User: Which surface of Large ribosomal subunit protein bL17m, from Chaetothyriales, does this nanobody cover? These are the starting sequences, each numbered sequentially along its chain.
Target (possibly one domain of the protein): MSTLKYRHLGRDSAHRRALLRNLVTSLIANESISTTWPKAKEAQRLAEKLITLGKKNTGAARERAKTIFFEPEREGHMDKLFGELRERYADRPGGYTRVLRQEAIRDDAGPSAILSLVDGPRDMRFSMTAKAIVRQRKENLDLNEMMLANMRKVTRFRINGEQALDEEVQRLERDLKEREEKEMIDFEEDGTMYEWARGEKSRPSGIKSKEKKGPGRLRRQRVGEDKEVPS
Starting nanobody: QVQLVESGGGLVQPGGSLRLSCVDSRSISGYLELNWYRQAPGKERELVAALSLLGRTNYADSVKGRFTISRDNAKNTVYLQMRDLKPEDTAVYYCNLKEFGYREYSPWGQGTQVTVSS

Predicted structure:
Amino acid sequence: MSTLKYRHLGRDSAHRRALLRNLVTSLIANESISTTWPKAKEAQRLAEKLITLGKKNTGAARERAKTIFFEPEREGHMDKLFGELRERYADRPGGYTRVLRQEAIRDDAGPSAILSLVDGPRDMRFSMTAKAIVRQRKENLDLNEMMLANMRKVTRFRINGEQALDEEVQRLERDLKEREEKEMIDFEEDGTMYEWARGEKSRPSGIKSKEKKGPGRLRRQRVGEDKEVPS
Amino acid sequence: QVQLVESGGGLVQPGGSLRLSCVDSRSISGYLELNWYRQAPGKERELVAALSLLGRTNYADSVKGRFTISRDNAKNTVYLQMRDLKPEDTAVYYCNLKEFGYREYSPWGQGTQVTVSS
């Protein structure tokens, strides 16, 4: 909730603007930032205006955009805004940014939102869509209407969007396969160890003492039955 | 494993029409590319029509304006509507598809023979 005192003081307004300029500059530079939800929503407004200026690409728009960035990196950010980002968003009528909550992390003192550039290398919705496809195929499930809509949404305005999504799915499939093969090799090298816990080979320092107990967990005897199975 | 079955071919006179069908037991709405190819005797298999996820179509120059690729997700079927058929369209027609995340296209089926003769 805003207070009258904070909103009506010029110094408070100037500090607020400087904060938002820093957030937006970092967003342009890094494609994605983590911050609190209120800051993300305010920075989103400024970032959307800034990208609109980049699309206009007039002398007036360039002068307005300069007021957002800071020296000494200003020219680099301007070049990205009026070059790469202008091209990226040329056919998109709006919605160049996305805010995602991080409230799934309970009791975490970290940032509570991610603000990111849409259709960029760190577009989280694009990444989540690719992961969902991989999961559905691993489970032999057909894609439902919601997933199909997400596939169209994340590819519609992205340059070579259909190819980009396919390449990301292929990359994720390769990574998953490599991880499973490494887990198989590690399991064979451990001999009779049934540990869970794959994580147990990489476990935190305290957990090694816990292996002696796992309910029963005993050493694992995988098959043959005094073992723990990964499930 | 995807298994595609082509049907709808036959003997037709020049100027005639046929609609080829390609059926899959799985939903086709999640595939990246849906394609029709043809192979005439003594020639290499060539792409005839393609349909992308976003609904973009690509046709061989020799069939533009005469052939239409489409899909019916409820029936898990890809169609190739052929109109104004010519003797040079005589070939075995095959469909295939590419799923997201796979480099390979689906295996070729037996195909369906289209013969255009006067």

Model: It covers a helical face, roughly Ile133 to Glu173 of the target, plus the loop at Leu141 to Leu143. Greasy spots (Ile133, Leu143, Leu148, Met151, Leu165) sit among charged ones (Arg137, Arg152, Glu162, Asp166). The binder's CDR1 faces the loop, CDR2 lies near Met151, Arg152 and Glu162, and CDR3 runs along Arg137, Asp166 and Gln170. Structures and binding effects here are all computed, not measured, and could be wrong.

User: Take G30E with G101L. Binder Gly30, in CDR1, only grazes target Leu143 and Leu148. Gly101, in CDR3, makes a backbone hydrogen bond to Asp166. How does this double variant fare against the target compared with the starting design?

Model: It is predicted to fare worse, so the starting design remains the running best. The model finds no trustworthy placement for either new side chain, so no new contacts can be read. One possible reason is bulk: leucine puts a sizeable side chain where glycine had none. The two swaps came together, so neither can be blamed alone.

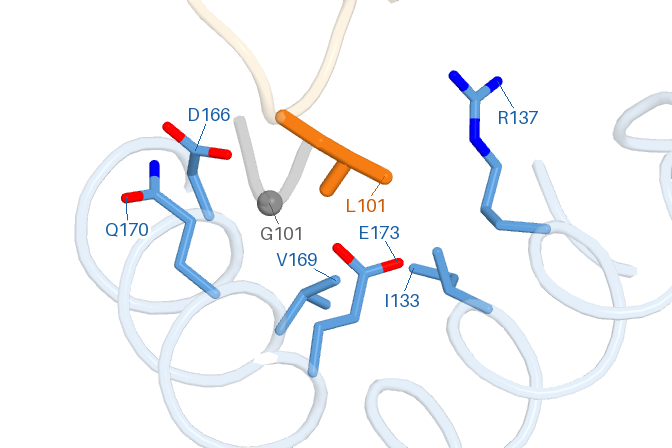
Close-up of G101L, with the old side chain gray, the new one orange and target residues Arg137, Asp166 and Gln170 among those in blue. These views use one predicted model apiece and draw its polar contacts as dashes; a bond that most other predictions lack is treated as absent in the text.

User: Next, E33D with R103G. Glu33, in CDR1, has no steady contact with the target, while Arg103, in CDR3, sits close to target Arg174, positive near positive. Does the pair help, hurt, or do neither?

Model: It helps, by prediction, and both swaps carry forward into a new running best. Gly103 now just brushes Gln170. Asp33 ends up near Asp166, a like-charge pairing that looks unhelpful by itself. Elsewhere, Tyr31 now packs on Arg137 and Leu143, and Leu53 reaches Leu143, though Leu32 lets go of Asp166. Removing the repulsion between the two arginines may contribute, but the swaps aren't separated.

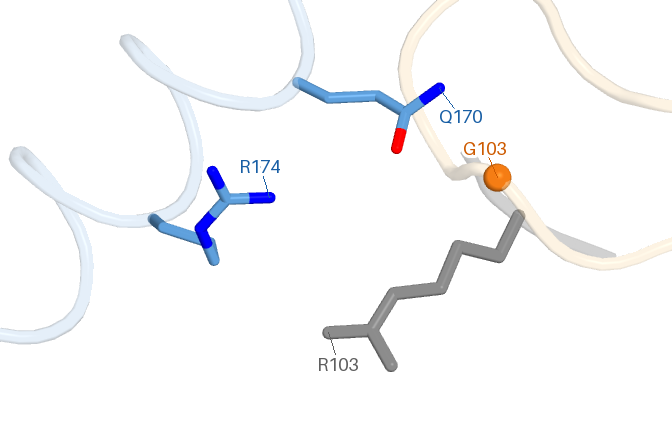
Close-up of R103G, with target residues Gln170 and Arg174.

User: What does Y31W with G103H do to the interaction? Tyr31, in CDR1, packs on target Ile133, Arg137 and Leu143 and hydrogen-bonds to Gln136. Gly103 has only that light touch on Gln170.

Model: The pair is predicted to loosen it by a large margin, and the running best is unchanged. Neither new residue gets a reliable modelled position. Tryptophan keeps an aromatic ring but is bulkier and lacks tyrosine's hydroxyl, so a poorer fit at 31 is plausible. Histidine at 103 could equally be involved.

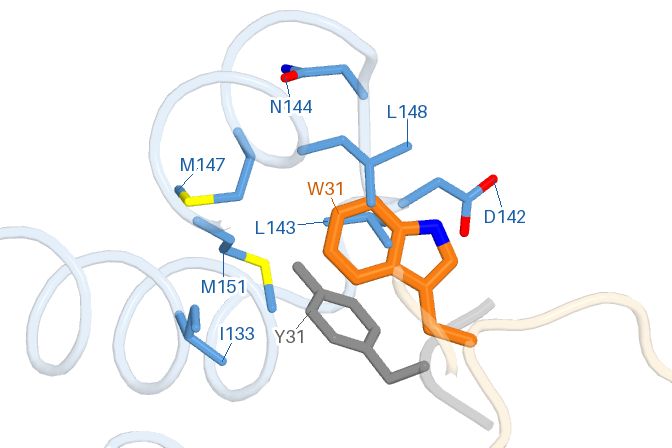
Close-up of Y31W laid onto the earlier design's pose, with target residues Ile133, Leu143 and Met151 among those drawn.

User: Then consider Y31F with Y102N. Tyr31 has the contacts just described, and Tyr102, in CDR3, packs on target Arg137. Does this variant gain or lose affinity?

Model: It is predicted to lose a great deal of affinity, and neither swap is kept. Once more the model offers no dependable pose to compare. Phenylalanine differs from tyrosine only by the missing hydroxyl, so losing that polar group may matter. Asparagine also removes a ring at 102, and the result can't be divided between them.

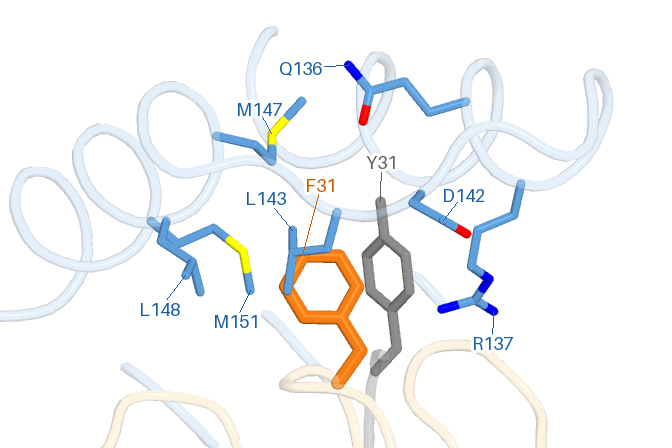
Close-up of Y31F laid onto the earlier design's pose, with target residues Gln136, Arg137 and Leu143 among those drawn.

User: With G30N and L54V, is binding preserved, improved, or reduced? Gly30 lightly touches target Leu143, and Leu54, in CDR2, packs on Met151, Arg152 and Glu162.

Model: Preserved, according to the prediction: the variant ranks about level, so the running best stays put. Asn30 hydrogen-bonds to Asp142. Val54 packs on the same three residues as leucine did and adds a backbone hydrogen bond to Arg152. Tyr31 gains a bond to the backbone of Leu141, while Leu53 loses Leu148. Valine is also greasy, which probably explains why the packing at 54 survives.

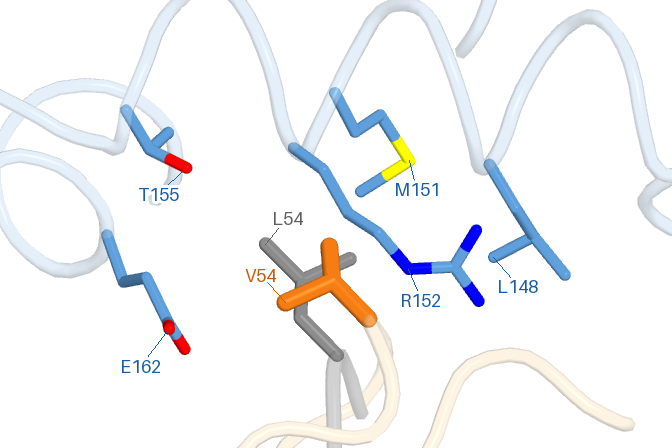
Close-up of L54V, with target residues Met151, Arg152 and Glu162 among those drawn.

User: Now G101D alone. Gly101 still makes its backbone hydrogen bond to target Asp166. How does the variant compare with the running best?

Model: It is expected to fare far worse, and glycine stays. The new aspartate has no confident modelled position. The likely trouble is charge: the swap brings a negative side chain to a spot beside the target's own Asp166. Added size may count too.

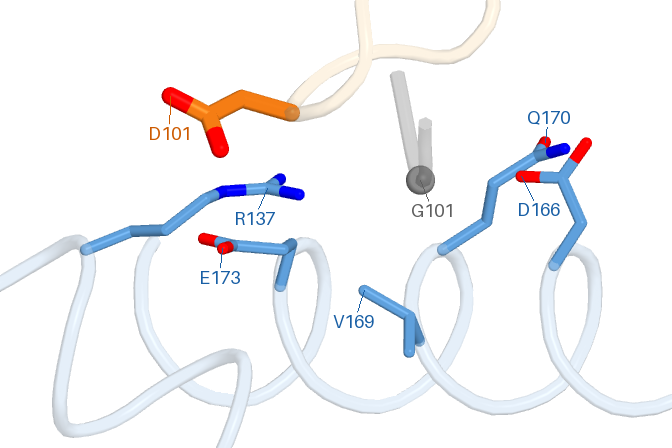
Close-up of G101D laid onto the earlier design's pose, with target residues Arg137, Asp166 and Gln170 among those drawn.

User: How would you rate K98Y: helps, hurts, or neutral? Lys98, in CDR3, forms a salt bridge with target Asp166.

Model: Helps, the prediction says, and Tyr98 joins the running best. It packs on Asp166 and hydrogen-bonds to both Asp166 and Gln170. The whole pose shifts: Asp33 is no longer crowded against Asp166, though Leu53 gives up Leu143 and Leu148. Tyrosine offers a broad ring as well as a polar group, which may more than make up for the lost salt bridge.

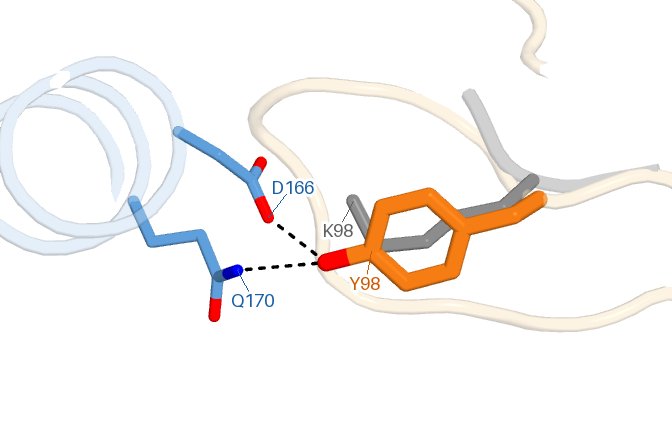
Close-up of K98Y, with target residues Asp166 and Gln170.

User: And Y98N with G101T? Tyr98 has the contacts you just gave, and Gly101 keeps its backbone bond to Asp166. What happens to the interaction?

Model: It loosens greatly in the prediction, so both old residues remain. Neither asparagine nor threonine is placed with any confidence. Asparagine is polar but has no ring to pack, and threonine adds bulk where glycine had none. Either could be responsible, or both.

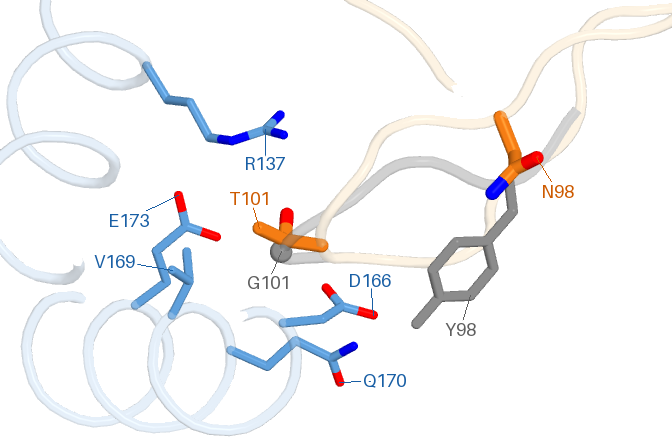
Close-up of G101T and Y98N, with target residues Arg137, Asp166 and Gln170 among those drawn.

User: Try G30N again, this time with E104R. Gly30 barely meets target Leu143, and Glu104, in CDR3, has no steady contact. Is affinity gained or lost?

Model: Affinity is predicted to rise, and both swaps enter the running best. Asn30 packs on Asp142 and Leu143 and hydrogen-bonds to the backbone of Leu143. Arg104 still has no steady contact. The pose shifts, and Tyr31 now also packs on Leu141. A small polar side chain plausibly suits this loop, but G30N with L54V came out level, so the gain can't be credited to Asn30 alone.

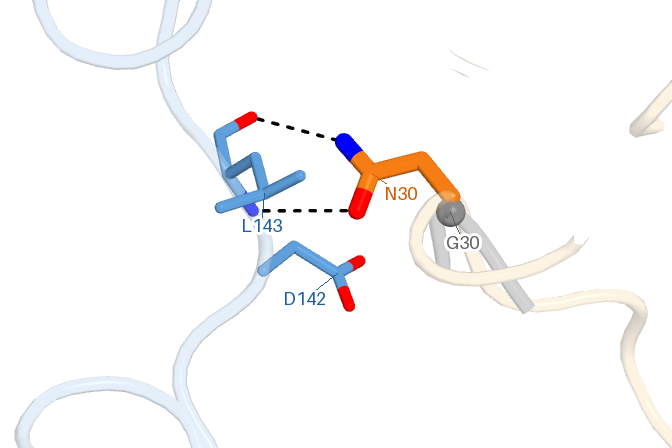
Close-up of G30N, with target residues Asp142 and Leu143.

User: What about F100N? Phe100, in CDR3, packs on target Met151, Leu165 and Asp166, and its backbone hydrogen-bonds to Arg137. Is binding preserved, improved, or reduced?

Model: Reduced, and severely, by the model's estimate; phenylalanine stays. Asn100 gets no trustworthy pose. The probable reason is polarity: asparagine is a poor replacement for a large greasy ring beside Met151 and Leu165.

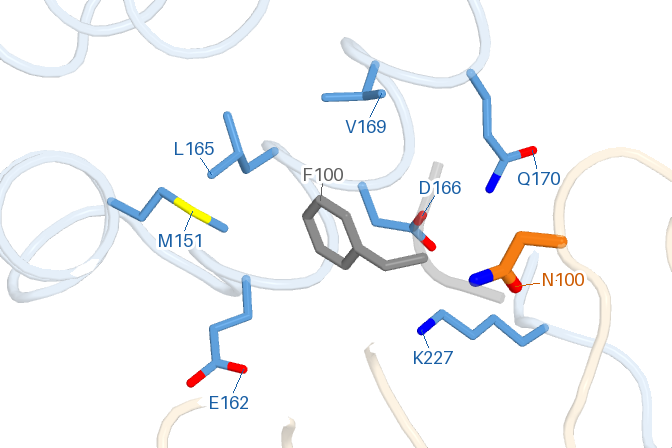
Close-up of F100N laid onto the earlier design's pose, with target residues Met151, Leu165 and Asp166 among those drawn.

User: Would a greasy replacement do there? F100L starts from the same phenylalanine contacts. How does it fare against the running best?

Model: It is predicted to fare worse, so it is set aside. Leu100 keeps the backbone bond to Arg137 and the packing on Asp166, and picks up Ile133, but loses Met151 and Leu165. Around it, Tyr31 loses Leu141, Leu53 loses Met151 and Tyr102 loses Glu173. Leucine is greasy but smaller and without a ring, so it probably fills the site less well.

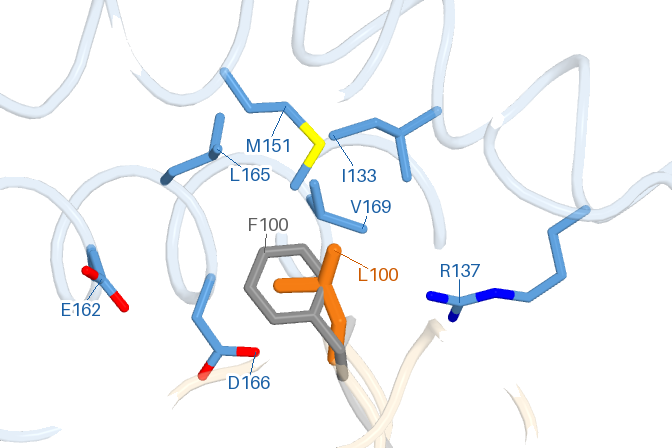
Close-up of F100L, with target residues Ile133, Met151, Leu165 and Asp166 among those drawn.

User: Y105D moves further along CDR3, where Tyr105 packs on target Pro230. Helps, hurts, or neutral?

Model: Neutral, as predicted, and the running best keeps its tyrosine. Asp105 has no steady contact with the target. Since the Pro230 contact disappears at no visible cost, it probably contributes little to binding.

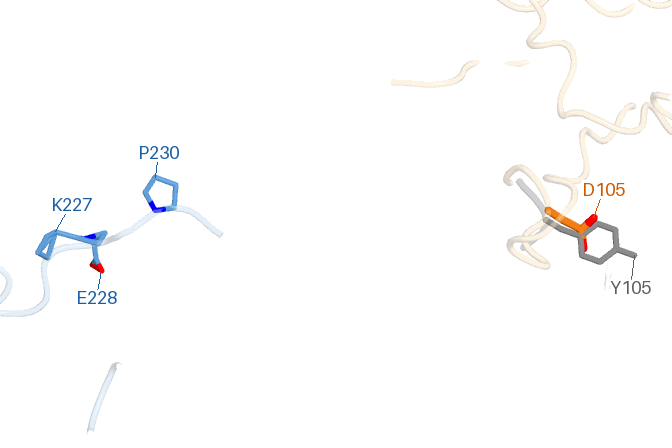
Close-up of Y105D, with target residues Lys227, Glu228 and Pro230.

User: Then Y102L. Tyr102 packs on target Arg137 and Glu173. What does the swap do to the interaction?

Model: It tightens it, the prediction suggests, and Leu102 is carried forward. Leucine packs on the same two residues, so the contacts don't explain the gain. They do suggest that an aromatic ring isn't essential here.

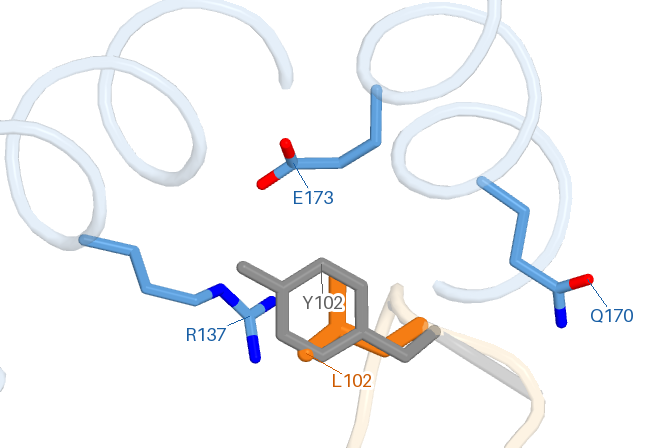
Close-up of Y102L, with target residues Arg137, Gln170 and Glu173.

User: Back in CDR2, L54H. Leu54 packs on target Met151, Arg152 and Glu162. Does the variant gain or lose affinity?

Model: It loses much of it, by prediction, and leucine is retained. His54 can't be placed with confidence. Histidine is more polar than leucine and has a ring, so it likely suits this packing spot poorly.

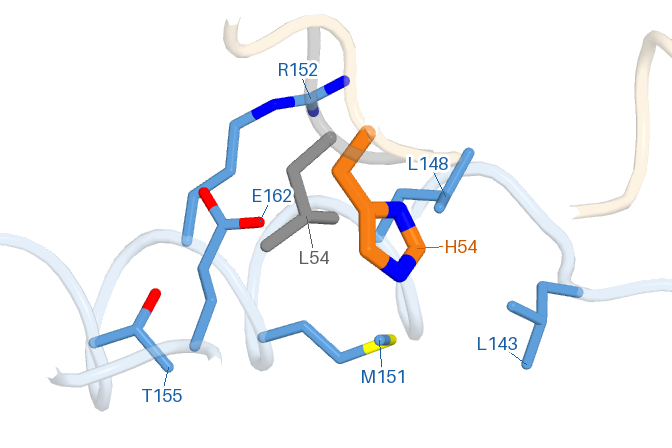
Close-up of L54H laid onto the earlier design's pose, with target residues Met151, Arg152 and Glu162 among those drawn.

User: How about L54A with Y98K? Leu54 has those same contacts, while Tyr98 packs on Asp166 and hydrogen-bonds to Asp166 and Gln170. Is binding preserved, improved, or reduced?

Model: Reduced, the model predicts, and neither swap is adopted. Ala54 packs only on Met151, with a backbone hydrogen bond to Arg152. Lys98 restores the salt bridge to Asp166 but loses Gln170, and Asp33 again sits near Asp166. Leu53 gains Leu143 and Arg56 bonds to Thr155, while Tyr31 loses Leu141 and Asp142. Alanine's small size probably costs packing, but the two effects can't be separated.

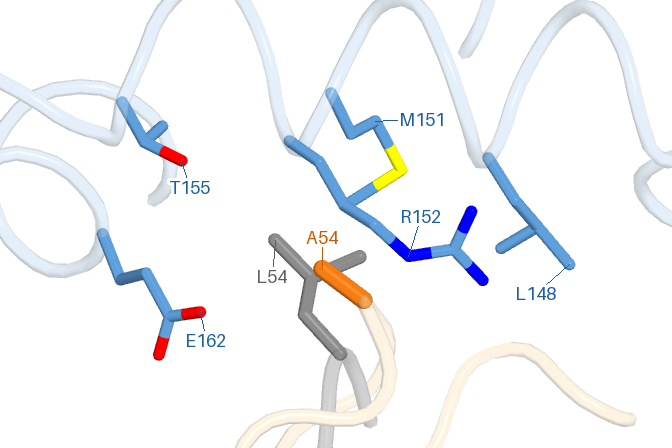
Close-up of L54A, with target residues Met151, Arg152 and Glu162 among those drawn.

User: Consider Y31V, alone. Tyr31 packs on target Ile133, Arg137, Leu141, Asp142 and Leu143, and hydrogen-bonds to the backbone of Arg137 and Leu141. How does it compare?

Model: It is predicted to fare far worse, and tyrosine stays. Val31 packs only on Leu143, both hydrogen bonds are gone, and Leu53 loses Met151. Valine has neither the ring nor the hydroxyl, which fits the size of the drop.

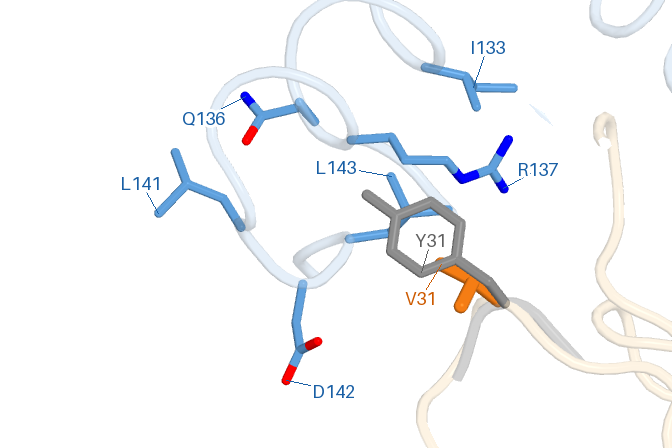
Close-up of Y31V, with target residues Ile133, Arg137, Leu141, Asp142 and Leu143 among those drawn.

User: Where does that leave the best design?

Model: The overall best carries G30N, E33D, K98Y, Y102L, R103G and E104R. It is predicted to bind far better than the start, with moderate confidence in its modelled interface.
Final design: QVQLVESGGGLVQPGGSLRLSCVDSRSISNYLDLNWYRQAPGKERELVAALSLLGRTNYADSVKGRFTISRDNAKNTVYLQMRDLKPEDTAVYYCNLYEFGLGRYSPWGQGTQVTVSS

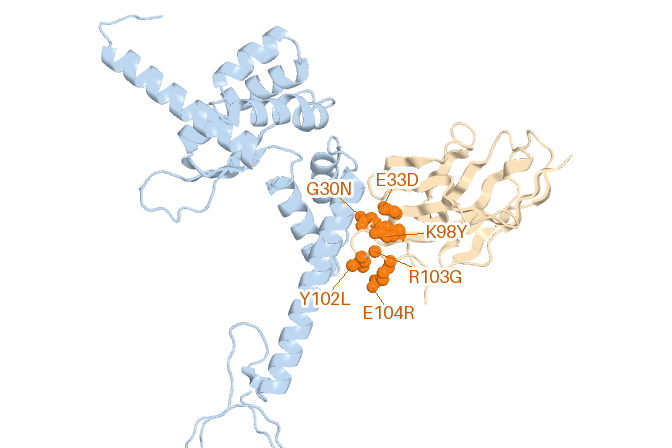
The whole final complex, with the target pale blue, the binder pale orange and the side chains that differ from the start shown as orange spheres.

User: So what does this target want from a binder?

Model: The predictions favor tyrosine at 31, where ring and hydroxyl together serve the Ile133 to Leu143 region. Valine alone was far worse there; tryptophan and phenylalanine also fell, but with partners. They favor phenylalanine at 100 against Met151 and Leu165, since leucine is weaker and asparagine much weaker.

At 54, a greasy side chain such as leucine suits Met151 and Arg152. Valine held level in a pair, histidine did badly alone, and alanine fell in a pair. At 98, tyrosine beats lysine beside Asp166 and Gln170. At 102, leucine does better than tyrosine against Arg137 and Glu173.

Keep glycine at 101: aspartate was far worse alone, and leucine and threonine fell in pairs. Asparagine at 30 makes sensible loop contacts, though its share of the gain is unproven, as is that of glycine at 103, which takes a positive charge away from Arg174. Avoid extra negative charge near Asp166, and expect little from Tyr105.